Interviewer: The starting design is a nanobody against the eukaryotic small ribosomal subunit protein uS10.

Target: MDKPQKTSTEEAPVHRIRITLTSKNVKSLEKVCGDLIKSAKDKKLKVKGPVRLPTKVLRITTRKTPCGEGSKTWDRFQMRIHKRLIDLHSSSEVVKQITSIPIEPGVEVEVTIADAS

Starting nanobody: QVQLVESGGGLVQAGGSLRLSCAASGRTFSLNTMGWFRQAPGKEREIVGAINWRRGSTYYADSVRGRVTISRDYAQNTVYLQMNSLKPEDTAVYYCAAAPFLLPNLAIIEDFIHYWGQGTQVTVSS

How does it sit?

Designer: Mostly on its CDR3 loop. All structures and outcomes here come from computation, not measurement, and numbering is sequential along each chain. The binder's Leu102 forms backbone hydrogen bonds with target strand residues Val109 and Val111. Beside it, Phe101 nestles against target Thr99, Ile103, Val109 and Val111, while binder Phe112 reaches Ser92 and Val95 on a target helix. From CDR2, Arg55 forms a salt bridge with target Glu108.

Interviewer: What does R55A/L102P do?

Designer: It ranks lower than the start, with no reliable placement on the target. Alanine cannot keep the salt bridge, and proline lacks the amide hydrogen used in strand pairing, so either mutation could be responsible.

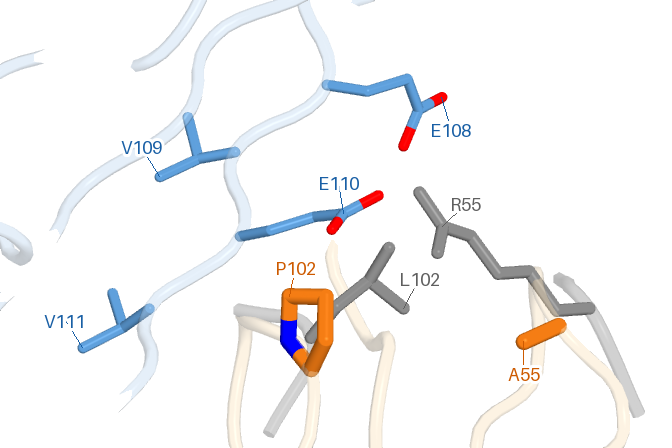
R55A/L102P, with old side chains gray, new ones orange, and target Glu108, Val109, Glu110 and Val111 blue. Each close-up shows one of several predicted models, with close polar atoms joined by dashes; some don't hold up in repeat predictions, and the text doesn't count them.

Interviewer: And R55K/F112Q?

Designer: That also ranks worse, and its position is uncertain. Lysine keeps the positive charge, but glutamine replaces a ring that lay against target Ser92, Val95 and Val111. A polar amide probably suits those valines poorly.

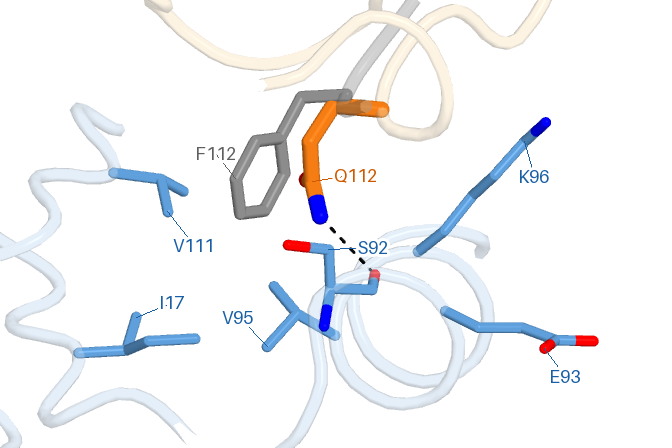
F112Q among target Ile17, Ser92, Val95 and Val111.

Interviewer: What about A99S/L102R/I108W, all in CDR3?

Designer: Predicted affinity increases, making this the best design so far. Arg102 keeps the backbone pairing and adds salt bridges to target Glu108 and Glu110, acids that leucine only rested against. The larger Trp108 reaches target His15 as well as Ile113. Ser99, like the alanine, makes no consistent contact. All three carry forward, their separate contributions unknown.

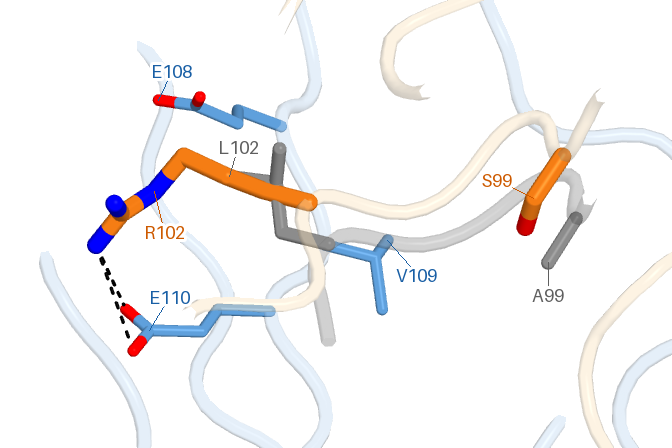
A99S and L102R with target Glu108, Val109 and Glu110.

Interviewer: From there, how does P104H/W108V fare?

Designer: It ranks lower. Pro104 lay against target Glu110, whereas histidine only grazes target Ile113, and the small valine scarcely reaches target His15. The binder shifts, and both Arg55 and Arg102 lose their salt bridges to target Glu108. Proline's rigidity, tryptophan's bulk or both may help seat the loop.

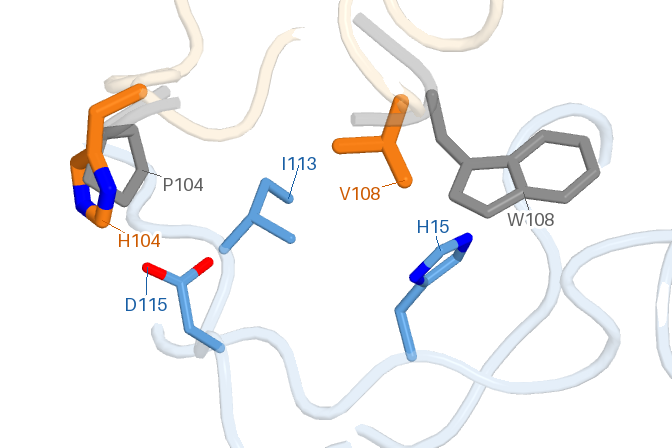
P104H/W108V near target His15, Ile113 and Asp115, with the old binder laid onto the new pose.

Interviewer: What happens with A107P/D111E?

Designer: The ranking is about level, so neither is kept. Binder position 107 has no lasting contact either way. Glu111 preserves aspartate's hydrogen bond to target Ser92 and adds a backbone hydrogen bond with target Lys96. Binder Asn32 gains a hydrogen bond to target Glu108, while Arg102 loses its packing there.

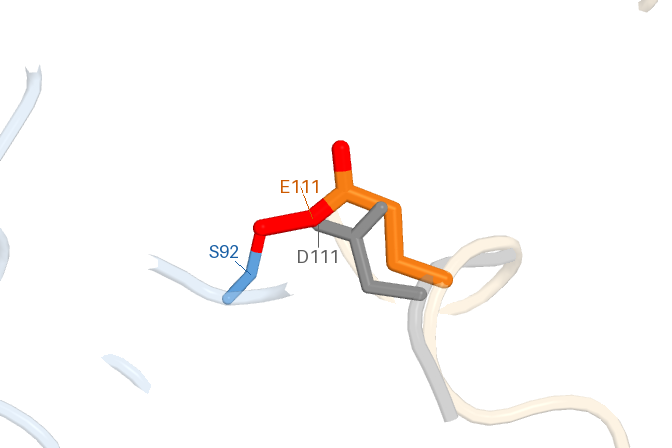
D111E beside target Ser92.

Interviewer: And N32R/R102G?

Designer: Predicted affinity decreases, and no dependable pose emerges. Asn32, in CDR1, only brushed target Glu108, but Arg102 bridged both target Glu108 and Glu110. Glycine removes that side chain and may loosen the paired backbone, though its effect is not isolated.

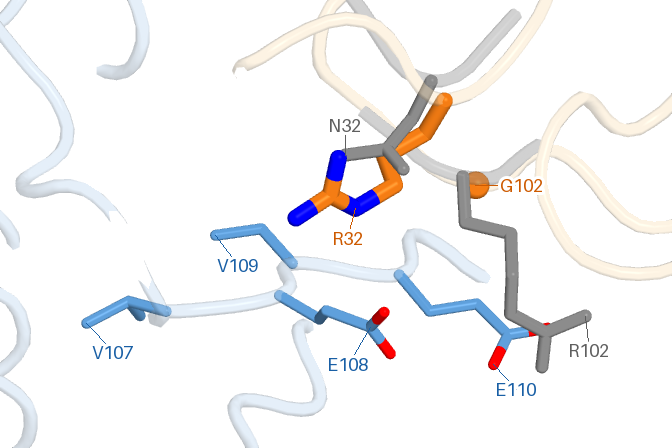
N32R/R102G with target Val107, Glu108, Val109 and Glu110.

Interviewer: How does R55S/I113F compare?

Designer: It ranks about the same and is not carried forward. Serine gives up the salt bridge to target Glu108, and binder position 113 only skims target Lys96 with either side chain. Trp108 also loses its packing, and Asp111 nears the like-charged target Glu93. The contacts don't explain why this costs so little.

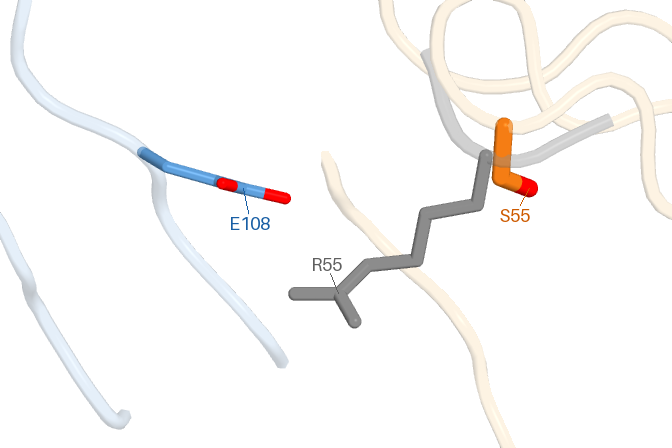
R55S beside target Glu108.

Interviewer: What about R55K/F101Q/D111V?

Designer: It ranks far worse, and the binder cannot be placed with confidence. Phe101 covered a largely hydrophobic patch between the target's helix and strand, which glutamine probably fits poorly. Valine also cannot make Asp111's side-chain hydrogen bond to target Ser92, so the blame may be shared.

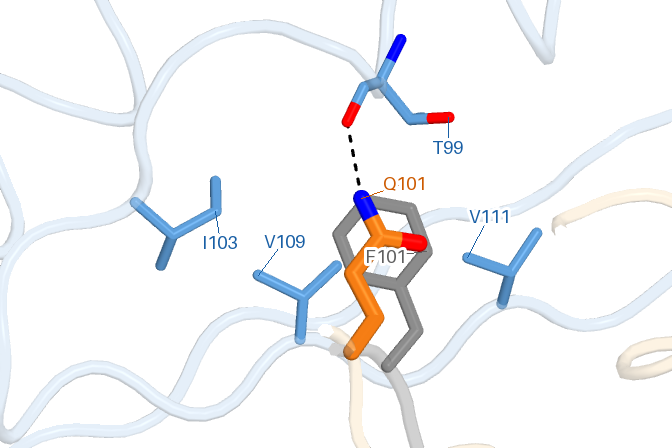
F101Q among target Thr99, Ile103, Val109 and Val111.

Interviewer: And F101S/R102N?

Designer: This ranks lower, again without a trustworthy pose. Serine is probably too small and polar to replace the ring on that patch, and neutral asparagine cannot form arginine's salt bridges. Both losses plausibly matter.

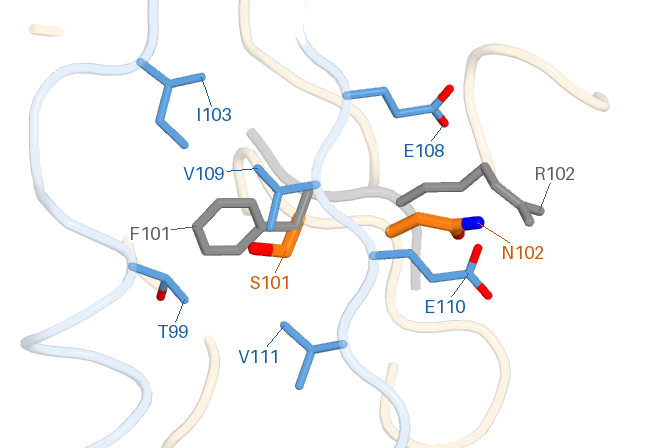
F101S/R102N with target Thr99, Ile103 and Glu108 through Val111.

Interviewer: What comes of P104D/D111T?

Designer: It ranks worse and is not kept. Asp104 loses proline's contact with target Glu110, possibly through charge repulsion. Thr111 trades the contacts with target Ser92 for a backbone hydrogen bond with Lys96. The binder shifts, and both salt bridges to target Glu108 disappear.

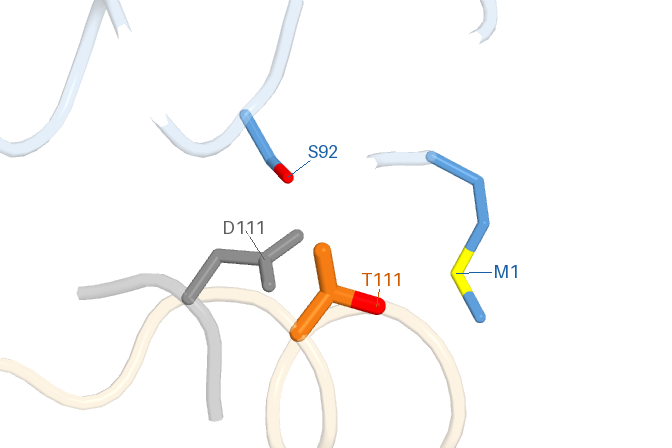
D111T near target Met1 and Ser92.

Interviewer: What does F29S/P100G do?

Designer: Predicted affinity increases greatly, and this becomes the best design so far. Serine drops Phe29's faint contact with target Pro105. Gly100 lightly brushes target Ile103 and Val109, where proline had no stable contact. The binder shifts, and target Glu108 gains a hydrogen bond from Asn32 while losing its bridge to Arg102. These small exchanges don't explain so large a gain; perhaps glycine lets CDR3 settle more comfortably. Both mutations stay.

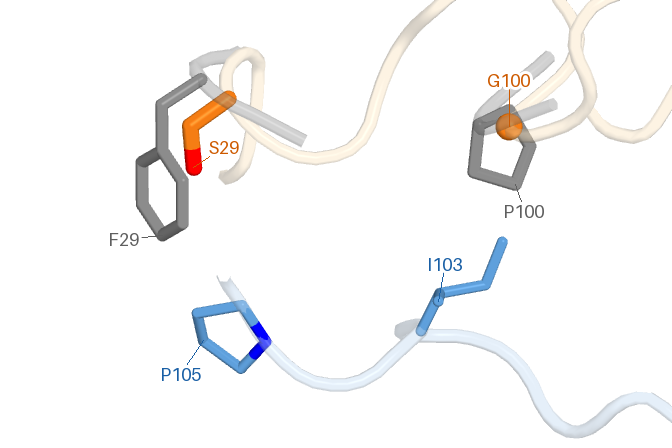
F29S/P100G near target Ile103 and Pro105.

Interviewer: How about N32R/R54H/D111T?

Designer: It ranks worse. Arg32 turns a hydrogen bond with target Glu108 into a salt bridge, Thr111 touches target Lys96 as well as Ser92, and binder position 54 stays out of steady contact. As the pose shifts, Arg102 regains its bridge to Glu108, but Arg55 loses its own, and binder Ile113 loses its backbone hydrogen bond with Lys96. The losses may outweigh the gains.

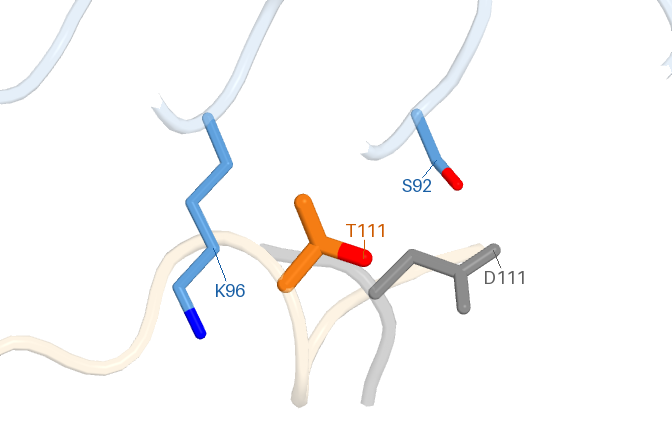
D111T with target Ser92 and Lys96.

Interviewer: What about just N32R/D111T?

Designer: Predicted affinity decreases relative to the best design so far. Thr111 again meets target Ser92 and Lys96, but Arg32 hardly reaches target Glu108. The pose shifts, with the same bonds lost from binder Arg55 and Ile113. So the decline does not require R54H.

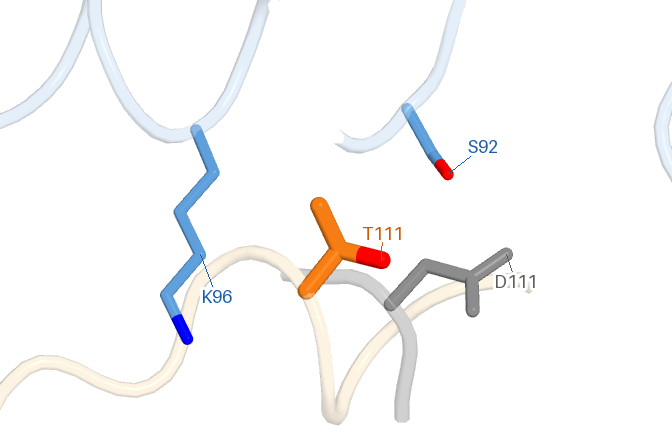
D111T beside target Ser92 and Lys96.

Interviewer: And N32L/R102F/W108K?

Designer: That ranks far lower, in a different pose. Leu32 cannot hydrogen bond to target Glu108. Phe102 loses the salt bridge to target Glu110 and the pairing with Val109. Lys108 leaves target Ile113 and just grazes Ser117. Offering hydrophobic groups to acids, and a charge to a hydrophobic surface, is a likely mismatch.

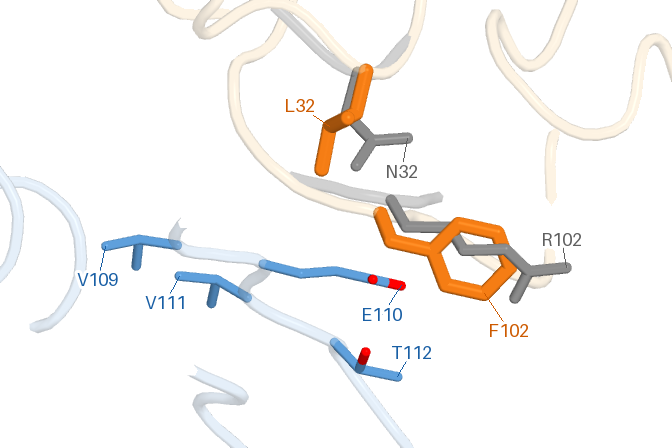
N32L and R102F with target Val109 through Thr112, the old binder laid onto the new pose.

Interviewer: What about G100T/R102Y?

Designer: It ranks worse. Tyr102 keeps the backbone pairing and rests against both target glutamates, but forms no salt bridge. Thr100 loses glycine's light contacts. Lost charge, lost flexibility or both could account for it.

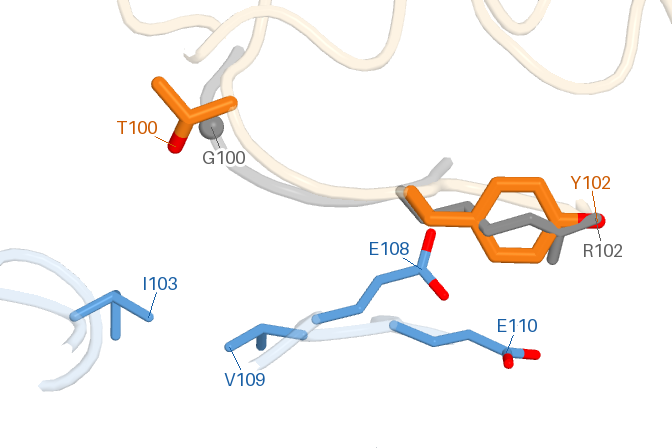
G100T/R102Y with target Ile103, Glu108, Val109 and Glu110.

Interviewer: How does G100F/F112L fare?

Designer: Predicted affinity decreases sharply. Phe112 spanned target Ile17, Ser92, Val95, Val111 and Ile113, whereas leucine retains only Val111. Phe100, for all its bulk, merely skims target Val109. The binder shifts and Trp108 leaves target Ile113. Leucine probably underfills its site, and Phe100 may distort the loop.

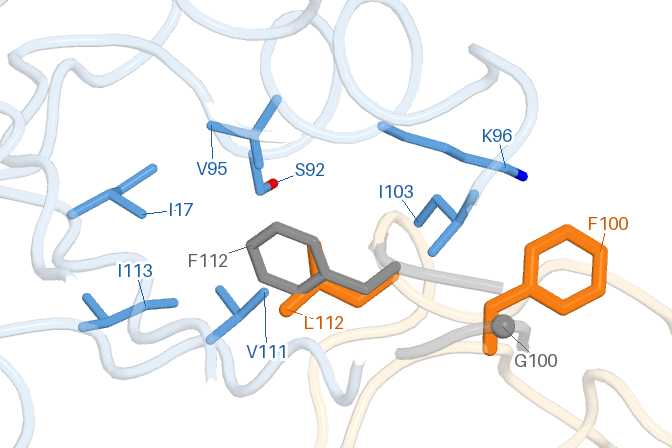
G100F/F112L among target Ile17, Val95, Ile103, Val111 and Ile113.

Interviewer: And R54H/E110G/D111T?

Designer: It ranks higher, and all three join the best design so far. His54 makes no regular contact, Gly110 now brushes target Lys96, and Thr111 rests against target Ser92 and Lys96. The pose shifts, bringing Phe112 onto target Thr99, although binder Arg55 and Ile113 lose their bonds. R54H and D111T also appear in lower-ranking designs, so E110G may be the difference, but it is never tried alone.

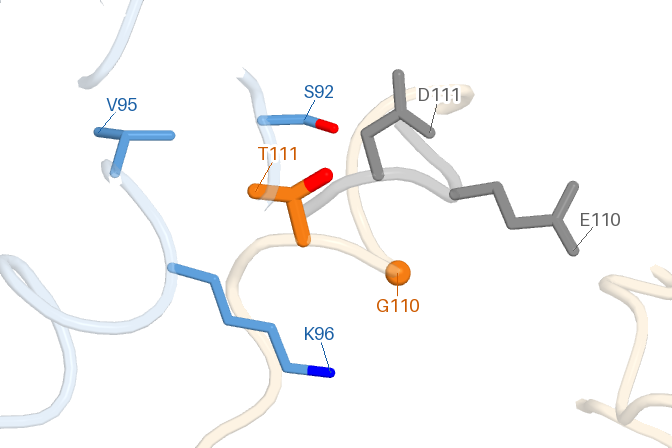
E110G and D111T with target Ser92, Val95 and Lys96.

Interviewer: What does S30I/N32R do?

Designer: Predicted affinity increases, and both are kept. Ile30 lies against target Ile103, where serine had no steady contact, and binder His114 joins it. Arg32 replaces asparagine's faint touch on target Glu108 with packing and a salt bridge. Earlier designs with N32R rank lower, so either its value depends on context or Ile30 supplies the gain.

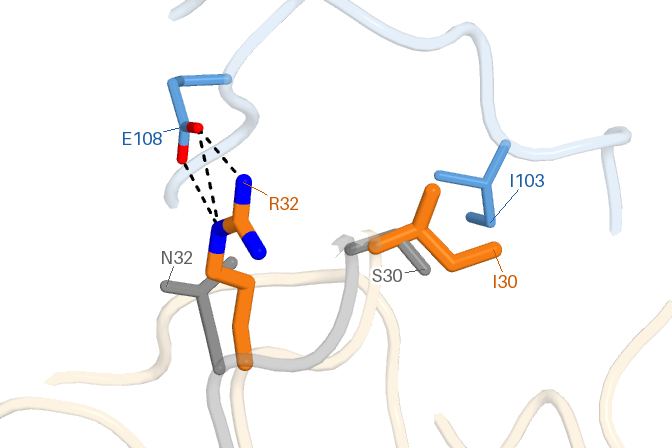
S30I/N32R with target Ile103 and Glu108.

Interviewer: Which design is best overall?

Designer: That one. It carries F29S/S30I/N32R/R54H/A99S/P100G/L102R/I108W/E110G/D111T, ranks far better than the start, and has a confidently predicted interface.

Final nanobody: QVQLVESGGGLVQAGGSLRLSCAASGRTSILRTMGWFRQAPGKEREIVGAINWHRGSTYYADSVRGRVTISRDYAQNTVYLQMNSLKPEDTAVYYCAASGFRLPNLAWIGTFIHYWGQGTQVTVSS

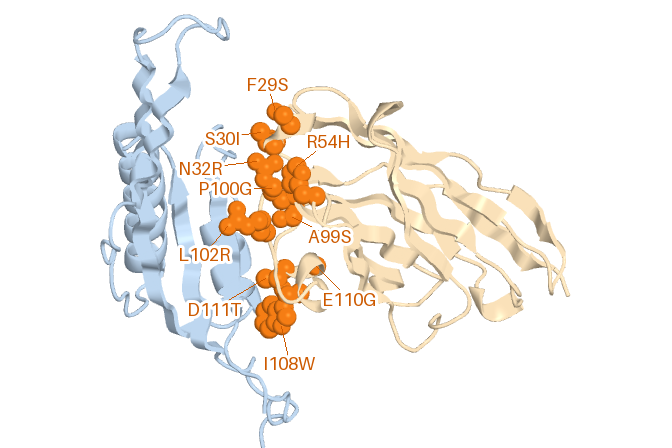
The final complex, with the target pale blue, the binder pale orange, and side chains that differ from the start as orange spheres.

Interviewer: So what does this target want from a binder?

Designer: The predictions favor a CDR3 that pairs its backbone with target Val109 and Val111, with arginine at binder position 102 to meet target Glu108 and Glu110. Around it they favor aromatic rings: Phe101 and Phe112 on the hydrophobic surface between helix and strand, and Trp108 against target His15 and Ile113. Binder Gly100, Pro104 and Gly110 may help shape the loop. In that setting, Thr111 suits the target helix, and CDR1 can offer hydrophobic Ile30 to target Ile103 and positive Arg32 to Glu108.

Because the mutations come in groups, the cautions are inferences. The predictions disfavor polar or smaller replacements for the binder's three aromatics, an uncharged residue at 102, larger side chains at 100, and histidine or aspartate in place of Pro104.